User: The target is the small subunit of acetolactate synthase from Actinomycetota, possibly a single domain of it.

Target sequence: MSAHTISVRLENRPGALARVSQLFSRRGYNIQSLAVGPTERPDISRLTLRVDCSEHSLEQIEKQMHKLVNVLRVTELRPDEAVERELALITVSVATDRRAELVALSQVAGAQVADIGRDAITFEFVGRPDQVEAFEELVRPYGVRELVRTGRVGLRRPSATARGAQPSVNV

Starting 80-residue minibinder: MEEMLEALRAAIEIGATSISVDMEGASHADQVRILKVLAEYPPRPRSGPTVTRTKQFEHDGVQFTLTYTYNADDDDDDDN

Structure prediction before any mutation:
């Protein structure tokens, strides 16, 4: 599957997402996840979309989004050009004699202990989506009792090189 | 699916500052239903400390994850 992440800055007012909803309904675009929230400017919100581009090109989707009256900017977030994060809460069953092993493993993986119960530990993990999946797989042999994952959020890296045309200079 | 949509509407009603939905594998019809509920949602500006809630739902073998954040000060005490 050819999934892509786009970041959309739009006017933060009632009905701002109505045109997006209508566009996606009309065109049949396939959304894997979305996130909408505030930005550094109170009059601007950000919509982060993960879209499957197997039937519709990313370029087509971006152009259609950019035509919407309340959309201010549309930017692809490539994995190497973006900071993406997802949160998971995972409750793992564990016998008392294996608790230290599991905690040590989770610490190496970068998880935090959120709660310790009689026969289980709840971990918090924040990372890239692939890291969240890897942590889930790491603890699965112990017995995952409960798992909650959020959708991803992302920002373009400030260190990323600007996309698009570079000035052509014959010097 | 109706449980997911009710939770989404409740998140909007409490005045969420942000909403995220993971719907990978969902049918187009289910995606449209979610987008239709979100059509009226404007994110409320952050006004202080926030609370984050995550809920999961399963429908037709697809797992949906709703995450939303709201201002801790927007509980019932601030609505009066």
């Amino acid at each position: 599957m050819s999934a892509h992440t786009i970041s959309v800055r739009l006017e933060n007012r009632p009905g701002a997402l109505a045109r997006v909803s209508q566009l996606f309904s009309r065109r049949g675009y396939n959304i894997q996840s979305l996130a909408v929230g505030p930005t550094e400017r109170p009059d601007i919100s950000r919509l982060t979309l993960r879209v499957d581009c197997s039937e519709h090109s990313l370029e087509q989707i971006e152009k259609q989004m950019h035509k919407l009256v309340n959309v201010l900017r549309v930017t692809e977030l490539r994995p190497d050009e973006a900071v993406e994060r997802e949160l998971a809460l995972i409750t793992v069953s564990v016998a008392t004699d294996r608790r230290a092993e599991l905690v040590a493993l989770s610490q190496v993986a970068g998880a935090q202990v959120a709660d310790i119960g009689r026969d289980a530990i709840t971990f918090e993990f924040v990372g890239r989506p692939d890291q969240v999946e890897a942590f889930e797989e790491l603890v699965r042999p112990y017995g995952v009792r409960e798992l909650v994952r959020t959708g991803r959020v992302g920002l373009r890296r400030p260190s990323a090189t600007a996309r698009g045309a570079q000035p052509s200079v014959n010097v | 699916m109706e449980e997911m949509l009710e939770a989404l509407r409740a998140a909007i009603e409490i005045g969420a500052t942000s909403i995220s939905v993971d719907m990978e594998g969902a049918s187009h019809a289910d995606q449209v239903r979610i987008l239709k509920v979100l059509a009226e949602y404007p994110p409320r500006p952050r006004s202080g400390p926030t609370v984050t809630r995550t809920k999961q739902f399963e429908h037709d073998g697809v797992q949906f994850t709703l995450t939303y954040t709201y201002n801790a000060d927007d509980d019932d005490d601030d609505d009066n």

Where is the site?

Advisor: The binder's first strand pairs with the target strand spanning Q32 to V36. Its second helix lies against the target helix around A18, S21 and S25, while its other strands reach target V148 to T150. Nothing here is measured in a lab: structures and outcomes alike are computed predictions. Each variant is built on, and compared with, the best design so far, the incumbent.

User: What happens with V21->Y plus Q31->H?

Advisor: Binder V21, in the first strand, pairs with and rests against target L34; Q31, in the second helix, hydrogen-bonds to target N30 and I31. The variant ranks far lower, with no reliable placement on the target. Crowding or lost hydrogen bonds could be responsible, but neither substitution is isolated.

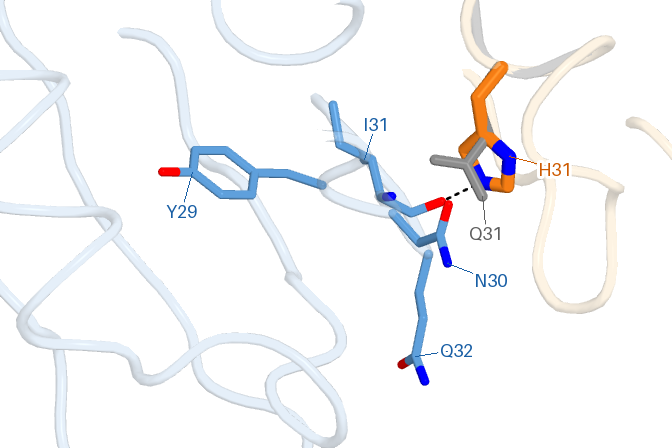
Q31->H is shown near target N30 and I31, with the old side chain gray, the new one orange and target residues blue. The close-ups each come from a single predicted structure, whose polar contacts are dashed; the text counts only contacts that most of the models share.

User: And I19->F?

Advisor: Binder I19, in the first strand, shares a backbone hydrogen bond with target V36. Phenylalanine ranks lower and leaves the complex uncertain. Its ring may disturb the strand pairing.

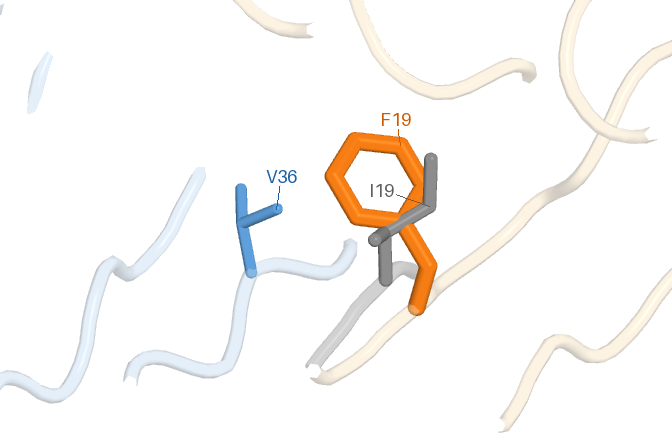
I19->F appears beside target V36.

User: What about S20->V with M23->Y?

Advisor: Binder S20 touches target A35. M23, in the following loop, contacts target I31, Q32 and L34 and pairs with the Q32 backbone. Together the substitutions rank far lower, without a dependable arrangement. Tyrosine may fit poorly where flexible methionine sits, though valine could also contribute.

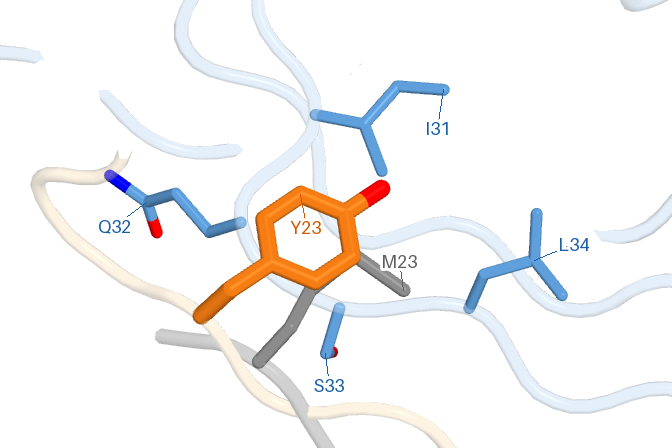
M23->Y is drawn with target I31 through L34.

User: How does A39->G fare?

Advisor: Binder A39, in the second helix, rests against target A18. With glycine the design ranks lower, and its docking is unclear. Removing the methyl group probably costs both packing and helix stability.

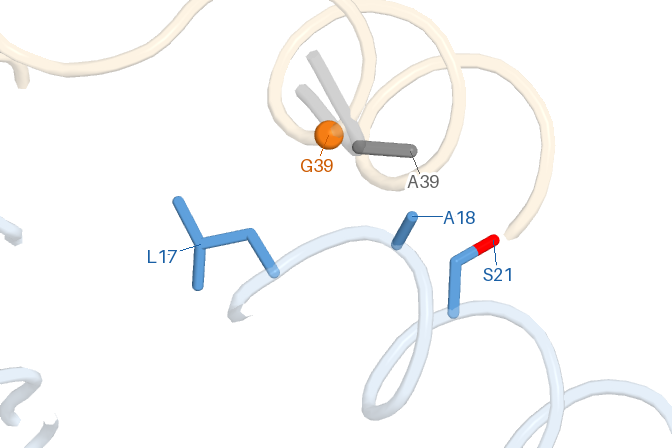
A39->G is shown near target L17, A18 and S21.

User: What does H28->Q do?

Advisor: Binder H28, in the same helix, touches target S25 and G28 and hydrogen-bonds to the S25 backbone. The ranking barely moves, so the incumbent stays. Glutamine keeps the G28 contact and bonds to the backbone of target Y29 instead, perhaps an even trade.

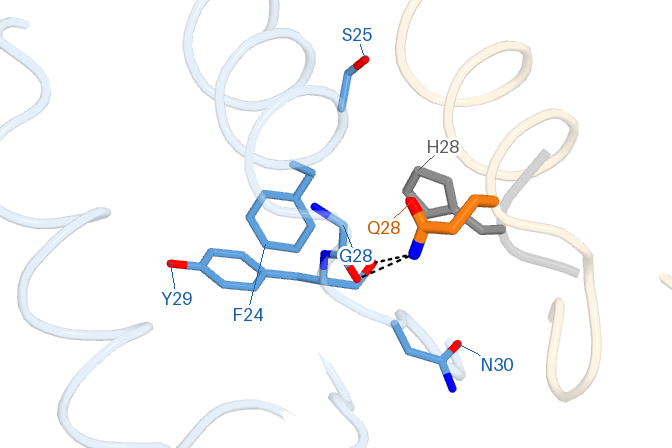
H28->Q appears with target S25, G28 and Y29.

User: And K36->Y?

Advisor: Binder K36, also in that helix, only grazes target S21. This variant ranks about level and is not kept. Tyrosine lies against target S21 and S25, but binder M23 loses its packing against target Q32, possibly offsetting the gain.

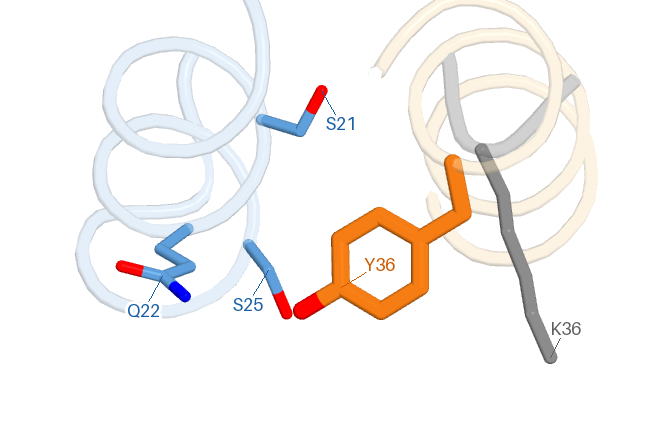
K36->Y is drawn beside target S21, Q22 and S25.

User: What about I19->Y?

Advisor: This replaces the isoleucine paired with target V36. It ranks lower, with no trustworthy placement. As with phenylalanine, the ring may be the obstacle.

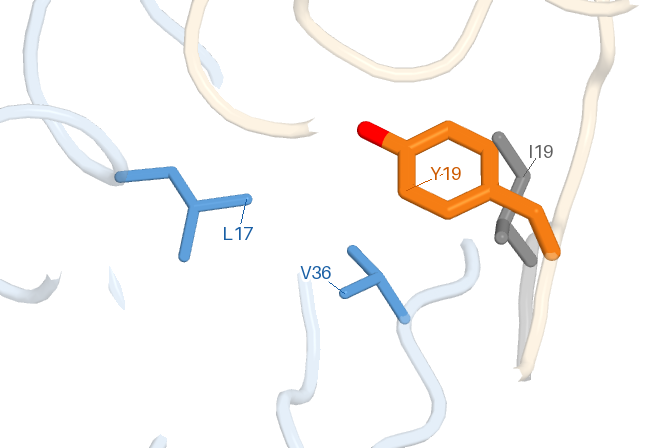
I19->Y is shown with target L17 and V36.

User: How about M23->D with Y41->W?

Advisor: Binder M23 lies against target I31, Q32 and L34, and loop residue Y41 against target V36. The pair ranks far lower, and its contacts are unresolved. A charge beside hydrophobic residues may be costly, but so may tryptophan's bulk.

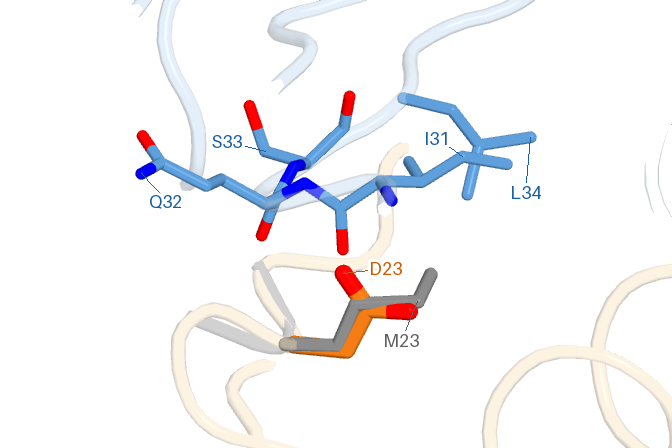
M23->D is overlaid on the earlier design's pose, near target I31 through L34.

User: And H28->F?

Advisor: The histidine touches target S25 and G28, bonding to the S25 backbone. Phenylalanine ranks about the same and is not adopted. It keeps both contacts without the hydrogen bond, suggesting that bond is dispensable, while binder V21 and M23 lose some packing.

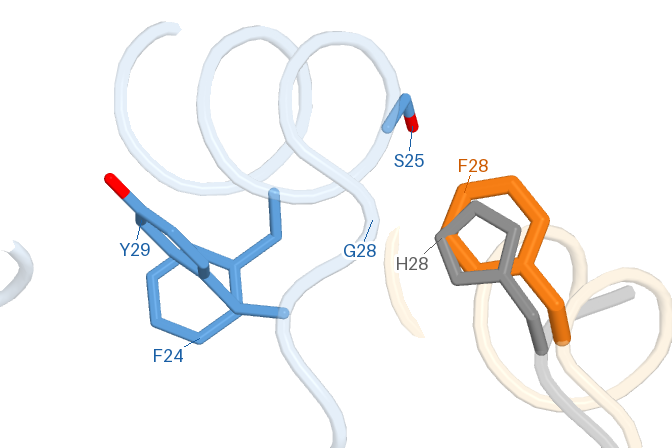
H28->F appears near target S25 and G28.

User: What does I19->W give?

Advisor: The isoleucine's link to target V36 runs through its backbone. Tryptophan ranks lower, with uncertain docking. All three aromatics fare alike, so this strand may need a smaller, beta-branched side chain.

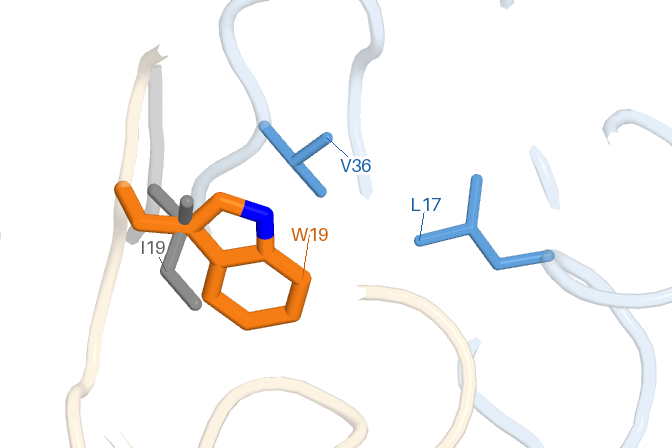
I19->W is drawn with target L17 and V36.

User: And A39->W?

Advisor: The alanine touches target A18. A lower ranking follows, with no settled arrangement. Since glycine also loses, the space between the helices seems suited to a methyl group.

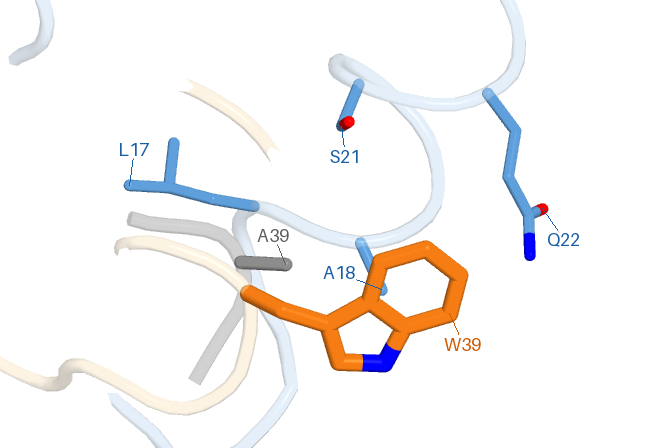
A39->W is shown beside target L17, A18 and S21.

User: What about M23->K with Y41->L?

Advisor: Binder M23 meets target I31, Q32 and L34, while Y41 meets target V36. This combination ranks far lower and cannot be placed reliably. Every M23 replacement accompanies a large drop, hinting that methionine's flexible, nonpolar chain matters, but each comes with another substitution.

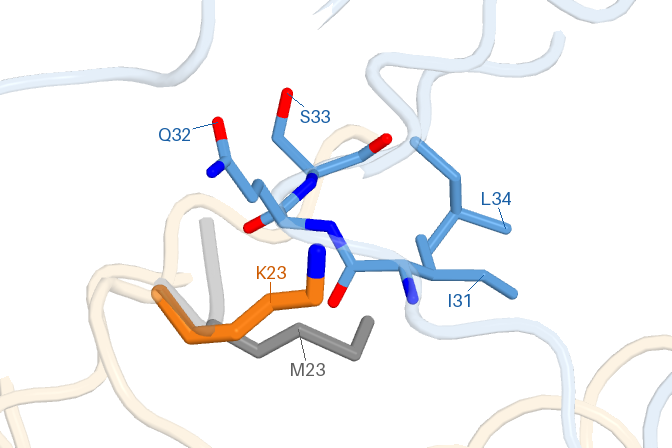
M23->K is overlaid on the earlier design's pose, near target I31 through L34.

User: How does D22->N fare?

Advisor: Binder D22, in the first strand, touches target S33 and sits near target E86, another negative charge. Asparagine ranks higher, making this the incumbent. It keeps the S33 contact with a similar shape but no charge, so relief of repulsion is the likely reason.

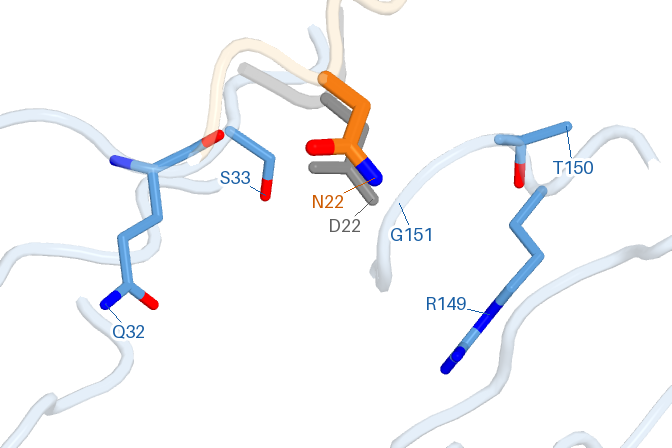
D22->N appears with target S33 and R149 through G151.

User: And P42->T?

Advisor: Binder P42, in the loop after the second helix, rests against target R13 and P14. The variant ranks higher and is carried forward. Threonine adds contact with target N12, although binder S20, N22 and P43 each lose an interaction. A more flexible loop may settle better, but the contacts alone do not explain the gain.

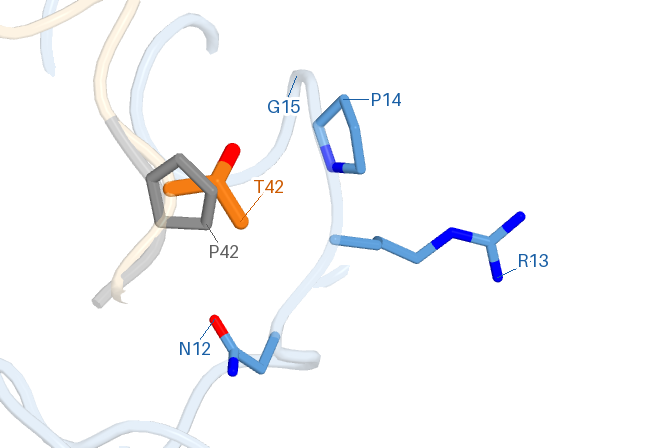
P42->T is drawn near target N12, R13 and P14.

User: What does T17->V do?

Advisor: Binder T17, in the first strand, just brushes target V36, G37 and P38. The ranking is essentially unchanged, and threonine stays. Valine settles against P38, apparently too peripheral a contact to matter.

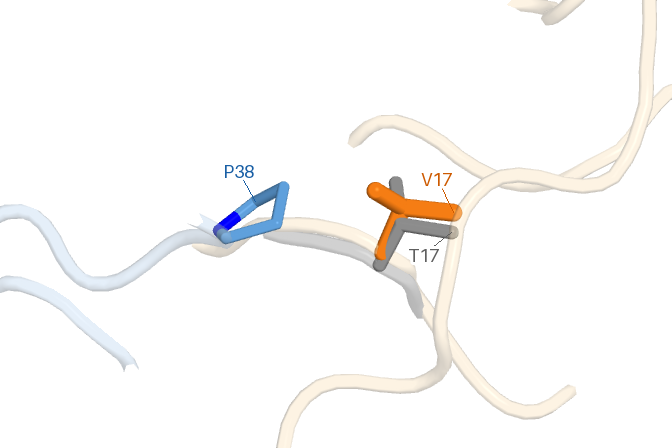
T17->V is shown beside target P38.

User: What about E24->Q with T54->I?

Advisor: Binder loop residue E24 touches target Q32 and pairs with its backbone; T54, in the second strand, contacts target V148. This variant ranks higher and becomes the incumbent. Q24 keeps the same contacts, I54 only skims target L87, L89, V148 and T150, and binder P43 regains target G37. Removing a negative charge or adding a nonpolar group near those leucines could help; their effects cannot be separated.

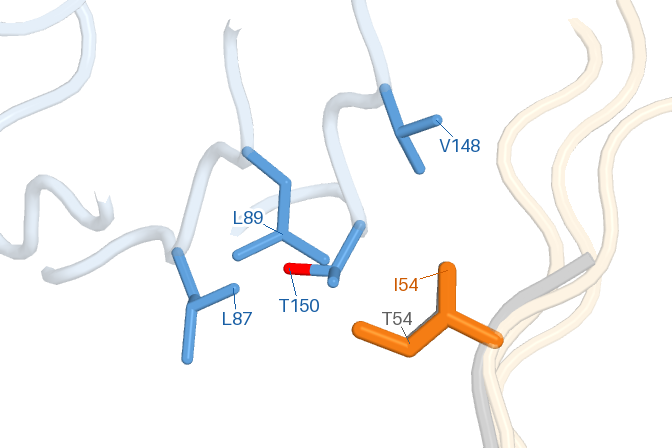
T54->I appears with target L87, L89, V148 and T150.

User: And S20->R?

Advisor: In the incumbent, S20 touches target A35 and hydrogen-bonds to the backbone of target T150. Arginine ranks lower and is dropped. It contacts target A35, T150 and G151 and bonds to the R152 backbone, but binder N22 and T65 lose their hydrogen bonds to target R149. The long side chain may displace those neighbours.

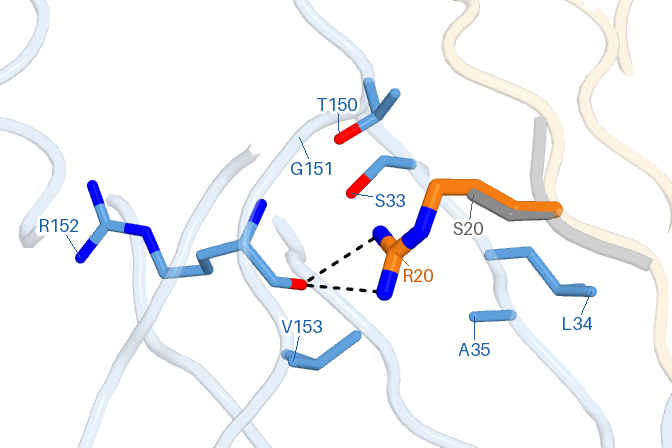
S20->R is drawn near target A35 and T150 through R152.

User: Which design is best overall?

Advisor: The one carrying D22->N, E24->Q, P42->T and T54->I. It ranks far higher than the start, and its interface is confidently predicted.

Final sequence: MEEMLEALRAAIEIGATSISVNMQGASHADQVRILKVLAEYTPRPRSGPTVTRIKQFEHDGVQFTLTYTYNADDDDDDDN

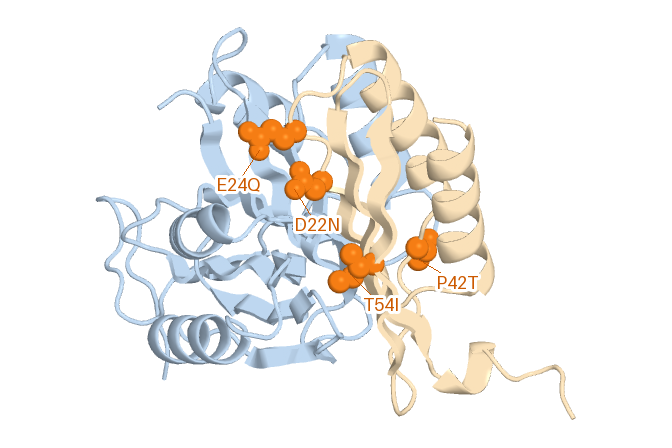
The final complex shows the target in pale blue, the binder in pale orange and the changed side chains as orange spheres.

User: What does this target want from a binder?

Advisor: The predictions favor backbone pairing from binder I19, V21, M23 and Q24 to target V36, L34 and Q32. Alongside it, binder Q31 hydrogen-bonds to target N30 and I31, while binder L35, L38, A39 and Y41 supply nonpolar packing. Small or neutral polar residues at binder S20, N22, Q56, T65 and T67 engage target L147 through G151.

On the binder, they favor isoleucine at 19, asparagine over aspartate at 22, alanine at 39, threonine over proline at 42, and Q24 with I54 as a pair. Positions 17, 28 and 36 tolerate the substitutions tried. They disfavor aromatics at 19, arginine at 20, and glycine or tryptophan at 39. Keeping V21, M23, Q31 and Y41 looks prudent, though that evidence comes only from paired substitutions.